The target is an archaeal class IV adenylate cyclase: MMKEIELKVLEVNAETVKGKLEKLGFKKVFEGMIHSCYFDMNGKLRETGRVLRLRRRGDTTLLTYKEVTYERFKKALEIELEVSSFDEMKAILERLGFKVYLRVTKHRISYKGKDGNVVLDTIIEPIKIPTYAEIESSSSRKVDKIIRKLGLSDMKIVNWNEETVINYYMNTLRKAD

The starting minibinder is: MTEEDKELKEQFLKDFAAIFGLSEKEFEEMAKIFEKMELEDLQKIMPSLLAMERLYREFKKKQ

Predicted starting complex, target first:
Amino acid sequence: MMKEIELKVLEVNAETVKGKLEKLGFKKVFEGMIHSCYFDMNGKLRETGRVLRLRRRGDTTLLTYKEVTYERFKKALEIELEVSSFDEMKAILERLGFKVYLRVTKHRISYKGKDGNVVLDTIIEPIKIPTYAEIESSSSRKVDKIIRKLGLSDMKIVNWNEETVINYYMNTLRKAD
Amino acid sequence: MTEEDKELKEQFLKDFAAIFGLSEKEFEEMAKIFEKMELEDLQKIMPSLLAMERLYREFKKKQ
């Protein structure tokens, strides 16, 4: 069980951020496609700031439960368990009355550093979203420090969850129509 | 299905109802679902849900 403090920086240049991370001593620990299904039962989880998610990450299937609080930073209490089969667990959850309310497919590059983690996400489903960075640490001061060292302080910085990021861009597309 | 299996399924149903705050109508509907599900399938998810809810309650008490 882990408490994470996080901010997202929207619309970053992935190659620039990767180069800076490597110069700062961050180590790449994952790169690949991620497929996620978010589950709820008639809004019961979302109404209480809870998230139930089933995720395929490479050859690993993960069931994640989160309790999320939003202040200046996104704060989450998270429990994550490996399960044997994505399709089987999805079927069990659906029989129990959970319904998928959001499906996300994205490419992720993950970096681990001394003072925190940086993740570069590029969502391709449900809509294509420009790459954003997630900066995670146990300390809000360390999150701010990493953002400064990456040269991202003047970008759009948000405390949004993934659904909110997606909805933001969906609303942008609808206005352009 | 043994009497022990029936008791475990009943406990799982009560646990599920408490975790998700089921109304009386929702409980009755869920009871029918639990009756039809294999205990093995329920055992793949219910201990994890209970563990997560227990840790959440303990965390809230310490705040």

Every structure and every change in binding described here is computed, not measured.

## Met37Val and Leu55Val

The binder's Met37, in a loop, rests on target Arg95 and Leu96, while Leu55, in helix 3, meets target Met1 and Ile79. Here is the call for shortening both to valine: predicted binding is down. The variant has no reliable pose, and either substitution could be responsible. The starting design remains the reference, the best so far and the base for each new variant.

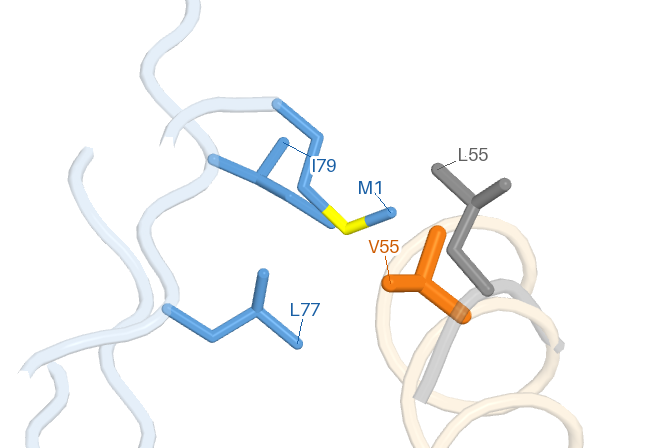
Leu55Val overlaid on the reference pose, with the old side chain in gray, the new one in orange, and target Met1, Leu77 and Ile79 in blue. Here and below, any dashes link polar atoms that lie close in one sampled model; the description keeps to bonds found in a majority of the models.

## Phe20Met

Phe20, in the binder's helix 1, packs against target Leu45 and Phe98. The Phe20Met variant is predicted to perform worse than the reference, and its placement is uncertain. A flexible chain may replace a rigid ring poorly in this particular background, but there are no dependable contacts to confirm that.

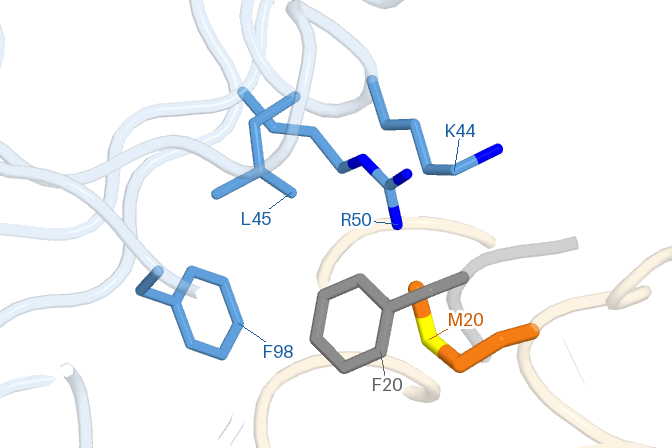
Phe20Met overlaid on the reference pose, near target Lys44, Leu45, Arg50 and Phe98.

## Ile33Tyr and Leu55Trp

Binder Ile33, in helix 2, grazes target Arg95, and Leu55 lies against target Met1 and Ile79. When both become large aromatics, modelled binding gets worse. No convincing pose emerges. The added bulk may be hard to accommodate, though we can't tell at which site.

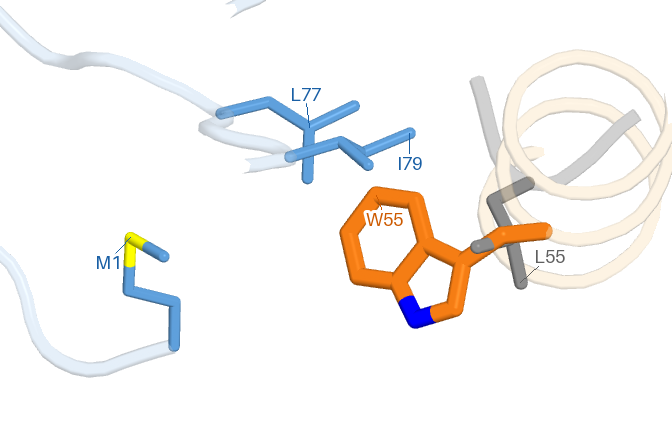
Leu55Trp with target Met1, Leu77 and Ile79.

## Phe16Pro and Tyr56Glu

The binder's Phe16 sits against target Met41, Leu96 and Phe98, and its Tyr56 packs and hydrogen-bonds with target Glu67. The call for Phe16Pro with Tyr56Glu: predicted binding is sharply down. The pose is unresolved, but chemistry makes both suspect. Proline removes a ring and disrupts a helix, while glutamate puts a negative charge beside another.

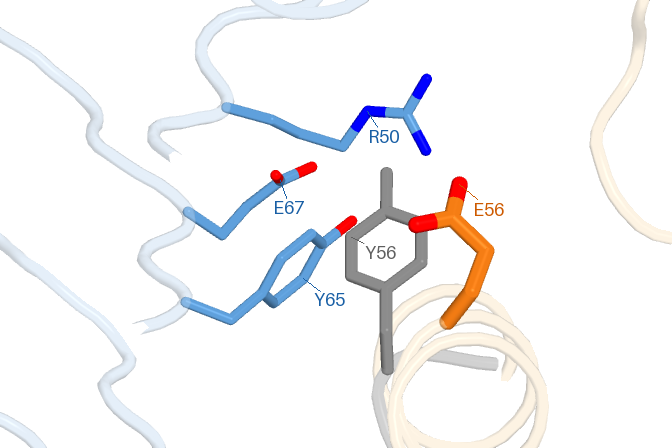
Tyr56Glu overlaid on the reference pose, near target Arg50, Tyr65 and Glu67.

## Met30Trp and Lys36Asp

In the binder's helix 2, Met30 brushes target Met41 and Leu96, and Lys36 only just reaches target Arg95. The Met30Trp and Lys36Asp variant fares worse than the reference in the prediction, with no settled pose. Aspartate might seem a natural partner for arginine, but any benefit could be masked by crowding from the tryptophan.

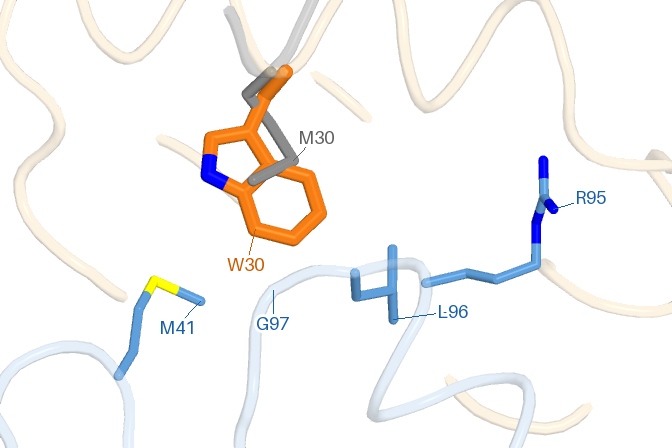
Met30Trp with target Met41, Arg95, Leu96 and Gly97.

## Glu26Tyr and Ile45Val

Binder Glu26, in helix 2, forms a salt bridge with target Lys44. Binder Ile45, in helix 3, nestles among target Met89, Ile92, Leu93 and Leu96. With Glu26Tyr and Ile45Val, expected binding gets much worse, and the binder can't be placed reliably. Removing the charge and trimming a well-surrounded hydrophobic side chain could each contribute.

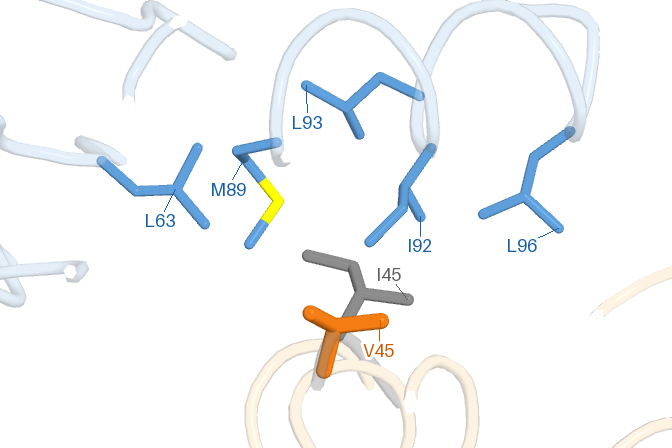
Ile45Val overlaid on the reference pose, near target Leu63, Met89, Ile92, Leu93 and Leu96.

## Asp41Glu and Leu55Phe

The binder's Asp41, in helix 3, touches target Ile92 and pairs with target Arg95, but also lies near the like charge of target Glu88. Leu55 contacts target Met1 and Ile79. Here is the call for Asp41Glu with Leu55Phe: computed binding is down. No trustworthy pose explains why. A longer acid could misalign the salt bridge, or the ring could be too bulky.

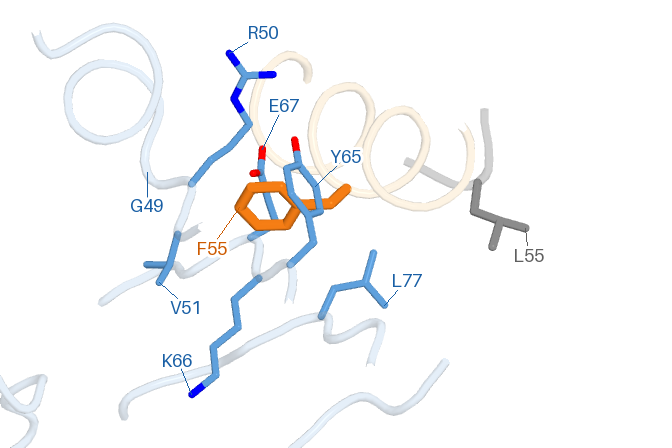
Leu55Phe overlaid on the reference pose, near target Arg50, Tyr65, Glu67 and Leu77.

## Lys44Tyr and Glu53Gln

The binder's own Lys44, in helix 3, lies along target Ile92 and forms a salt bridge with target Glu88. Its Glu53 has no lasting target contact. The Lys44Tyr and Glu53Gln variant is predicted to do worse than the reference, and its pose is in doubt. Losing the charge pair is a plausible cause, though it isn't tested separately.

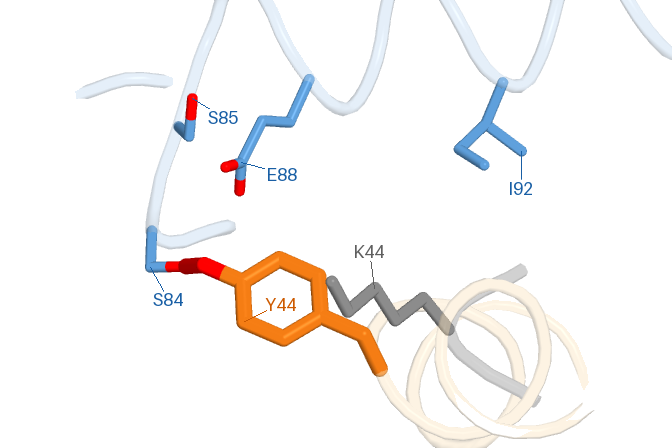
Binder Lys44Tyr with target Ser84, Ser85, Glu88 and Ile92.

## Phe20Met, Pro47Lys and Ala51Glu

Binder Phe20 leans on target Leu45 and Phe98, whereas Pro47 and Ala51, in helix 3, make no consistent contact. When it comes to Phe20Met, Pro47Lys and Ala51Glu together, predicted binding gets better. All three enter the reference.

Met20 keeps the ring's partners and adds target Met41 and Lys44, although binder Ile45 loses touch with target Met89. Neither Lys47 nor Glu51 engages the target steadily. Since Phe20Met alone was unfavorable, the gain appears to need one or both of them. Removing proline may steady the helix, and a lysine and glutamate four residues apart can pair along it.

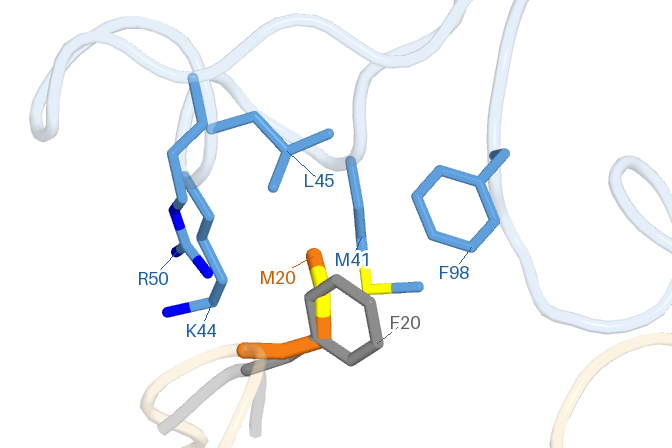
Phe20Met with target Met41, Lys44, Leu45, Arg50 and Phe98.

## Leu8Phe, Ile45Leu and Leu55Val

Binder Leu8, in helix 1, has no regular target partner. Ile45 now contacts target Ile92, Leu93 and Leu96, and Leu55 still meets target Met1 and Ile79. The call for Leu8Phe, Ile45Leu and Leu55Val: modelled binding is steeply down, with no credible pose. Leucine branches differently from isoleucine and may fit that hydrophobic cluster poorly, but three simultaneous substitutions leave the cause open.

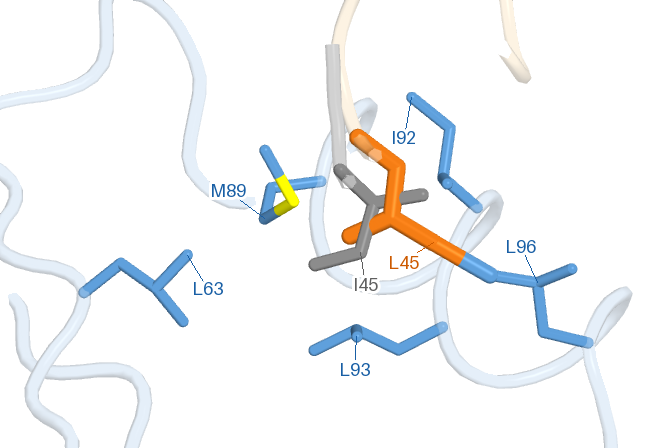
Ile45Leu with target Leu63, Met89, Ile92, Leu93 and Leu96.

## Glu38Pro, Tyr56Arg and Phe59Gln

The binder's loop residue Glu38 makes no stable contact. In helix 3, Tyr56 hydrogen-bonds to target Glu67 and packs against it and Leu77, while Phe59 covers target Met1, Lys3 and Leu77. The variant carrying Glu38Pro, Tyr56Arg and Phe59Gln performs worse than the reference in the prediction.

Arg56 forms a salt bridge with target Glu67 and touches target Tyr65, and binder Asp41 no longer sits near target Glu88. However, Gln59 loses target Lys3, and Pro38 merely skims target Arg95. The missing ring or a stiffened loop may outweigh the better charge pairing.

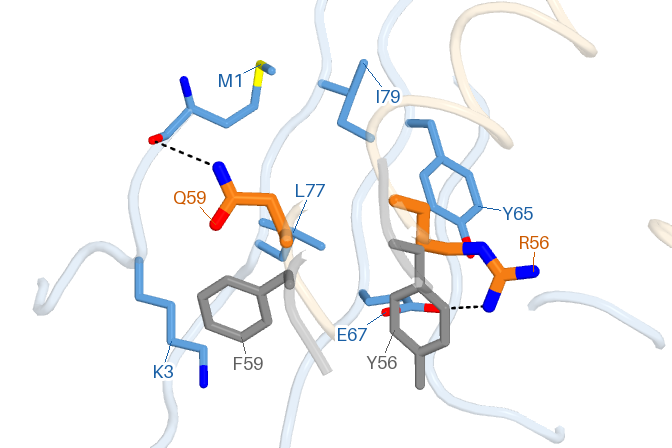
Tyr56Arg and Phe59Gln with target Met1, Lys3, Tyr65, Glu67, Leu77 and Ile79.

## Tyr56Arg and Phe59Tyr

This variant again replaces binder Tyr56, the partner of target Glu67 and Leu77, with arginine, while Phe59, over target Met1, Lys3 and Leu77, becomes tyrosine. With this pair, predicted binding gets better, and both substitutions are carried forward.

Arg56 pairs with target Glu67, and Tyr59 retains all three of the old ring's partners. Elsewhere, the backbone of binder Met20 hydrogen-bonds to target Arg50, binder Ile45 regains target Met89, and binder Glu51 reaches target Leu81. The previous variant also had the salt bridge, so keeping an aromatic at 59, leaving the loop alone, or both probably make the difference.

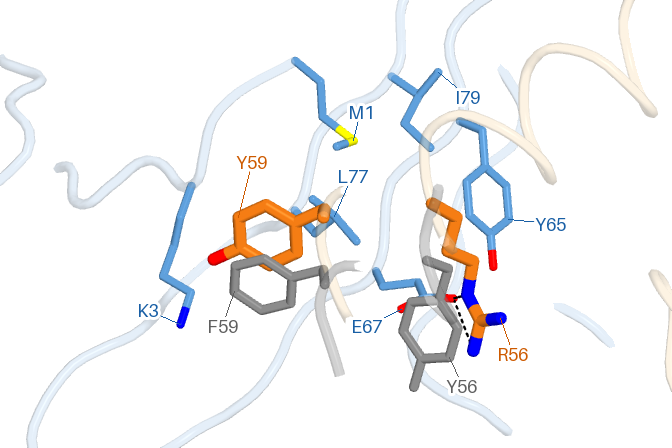
Tyr56Arg and Phe59Tyr with target Met1, Lys3, Tyr65, Glu67, Leu77 and Ile79.

## Leu42Phe, Ile45Val and Leu55Tyr

Along the binder's helix 3, Leu42 grazes target Leu96, Ile45 fits among target Met89, Ile92, Leu93 and Leu96, and Leu55 touches target Met1 and Ile79. Here is the call for Leu42Phe, Ile45Val and Leu55Tyr: expected binding is far down. The pose is unreliable. Every variant altering Ile45 has dropped heavily, which suggests its shape matters, though it has never changed alone.

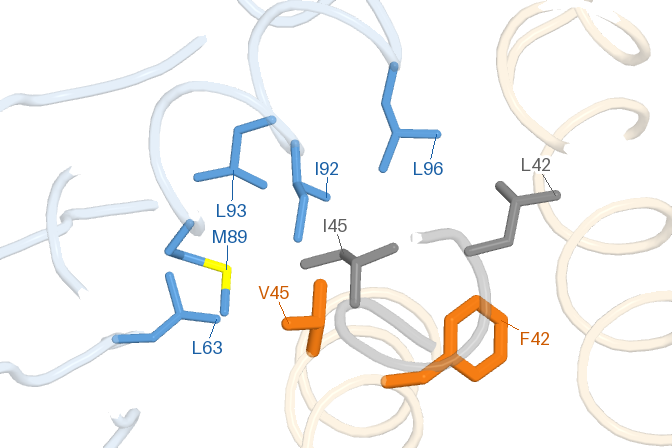
Ile45Val and Leu42Phe with target Leu63, Met89, Ile92, Leu93 and Leu96.

## Phe16Tyr

Phe16, in the binder's helix 1, rests against target Met41 and Phe98. The Phe16Tyr variant is predicted to perform far worse than the reference and has no dependable pose. The only addition is a hydroxyl, so this hydrophobic patch probably lacks either the room or a hydrogen-bond partner for it.

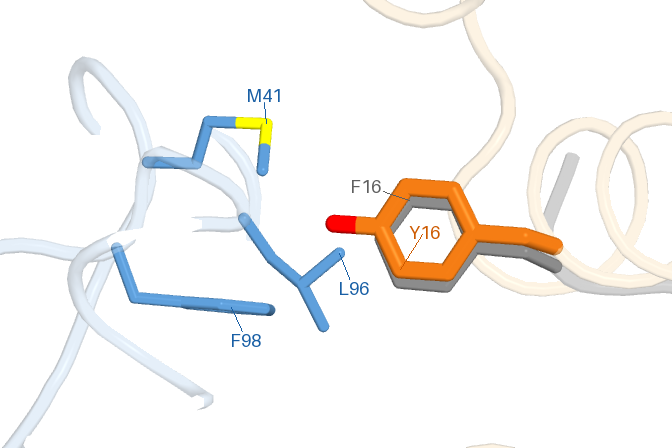
Phe16Tyr with target Met41, Leu96 and Phe98.

## Gly21Phe, Asp41Phe and Met52Gln

The binder's loop residue Gly21 makes a backbone hydrogen bond to target Lys44, and Asp41 contacts target Ile92 and Arg95. Met52, in helix 3, spreads across target Leu63, Thr64, Tyr65, Ile79 and Leu81. With Gly21Phe, Asp41Phe and Met52Gln, computed binding gets much worse, and no clear pose remains. A constrained turn, a lost salt bridge and an amide on a largely nonpolar surface are all possible causes.

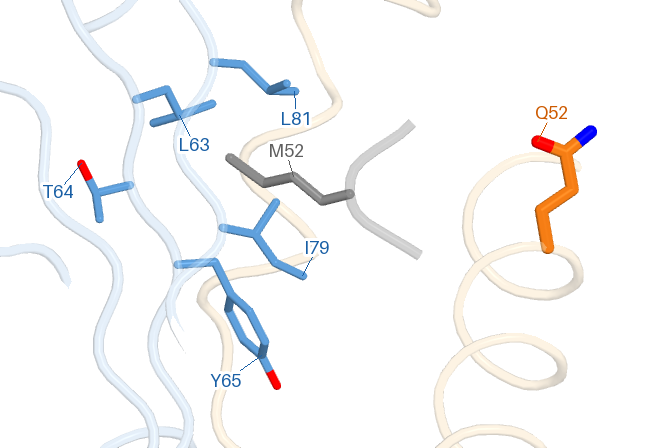
Met52Gln overlaid on the reference pose, near target Leu63, Thr64, Tyr65, Ile79 and Leu81.

## Leu55Val

Binder Leu55, against target Met1 and Ile79, now becomes valine with no accompanying substitution. The call for Leu55Val: predicted binding is strongly up, and this variant becomes the reference.

Val55 keeps target Ile79 and lets go of target Met1. Binder Arg56 gains target Tyr65, while binder Met20 loses its hydrogen bond to target Arg50. These shifts don't readily explain so large a gain, but a smaller side chain may let helix 3 settle against the target's strands. The earlier variants containing Val55 may have been held back by their other substitutions or their different backgrounds.

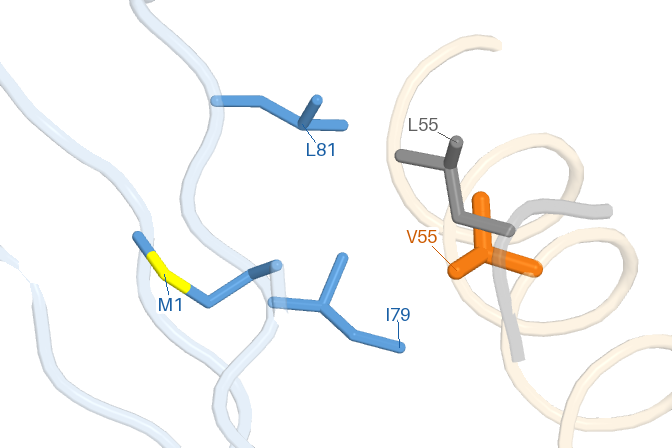
Leu55Val with target Met1, Ile79 and Leu81.

## Glu26Tyr, Met30Ala and Met52Ile

Binder Glu26 pairs with target Lys44, Met30 now packs against target Met41 and Leu96, and Met52 spans target Leu63, Thr64, Tyr65, Ile79 and Leu81. The Glu26Tyr, Met30Ala and Met52Ile variant does far worse than the reference in the prediction, with no secure placement. It gives up a charge and two long, adaptable side chains, and any of those losses could matter.

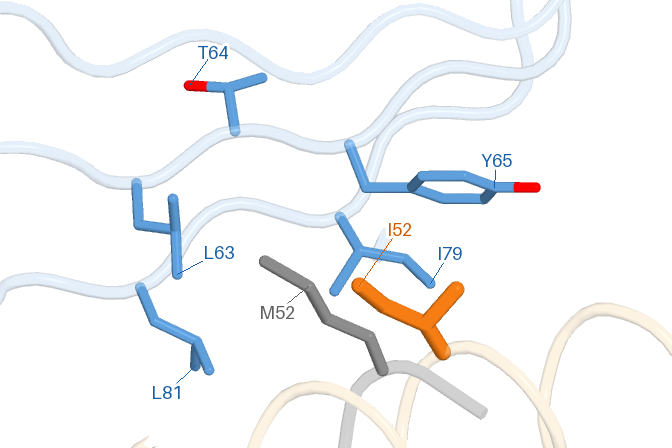
Met52Ile with target Leu63, Thr64, Tyr65, Ile79 and Leu81.

## Met37Val

From its loop, binder Met37 reaches target Arg95 and Leu96. When it comes to Met37Val alone, modelled binding gets much worse, and the pose becomes uncertain. Valine is probably too short to make those contacts, or its branching may strain the loop. This could also explain the earlier drop when it accompanied Leu55Val.

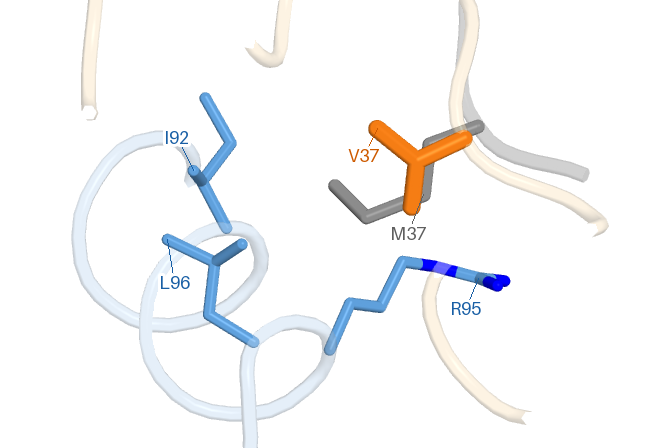
Met37Val with target Ile92, Arg95 and Leu96.

## The resulting design

The best design carries Phe20Met, Pro47Lys, Ala51Glu, Leu55Val, Tyr56Arg and Phe59Tyr. It is predicted to bind far better than the start, with a confidently modelled interface.

Its sequence is: MTEEDKELKEQFLKDFAAIMGLSEKEFEEMAKIFEKMELEDLQKIMKSLLEMERVRREYKKKQ

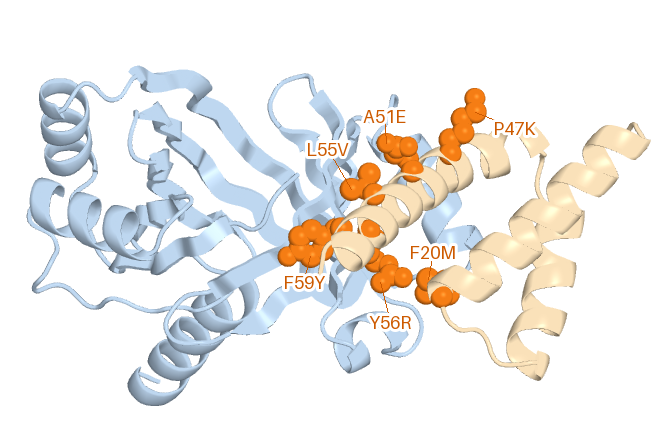
The whole final complex, with the target in pale blue, the binder in pale orange and side chains that differ from the start as orange spheres.

## What the predictions favor

The predictions favor closely fitted nonpolar side chains around the target's Met41, Ile92, Leu96 and Phe98. The clearest evidence is for the binder's Phe16 and Met37, where an added hydroxyl and a shorter, branched chain, respectively, are costly. Binder Met30, Phe34 and Ile45 also cover this patch, and Met20 is favored only in company with the helix 3 substitutions.

Along the target's strands, the preferred binder has a flexible Met52, a small Val55 against target Ile79, and an aromatic at 59 against target Leu77. Only the valine's benefit is isolated.

Complementary charges complete the modelled interface: binder Glu26 with target Lys44, binder Asp41 with target Arg95, binder Lys44 with target Glu88, and binder Arg56 and Lys60 with target Glu67. The predictions argue for keeping those pairs and against prolines in the helices, aromatics at 55 and reshaping Ile45, though these cautions all come from combined substitutions.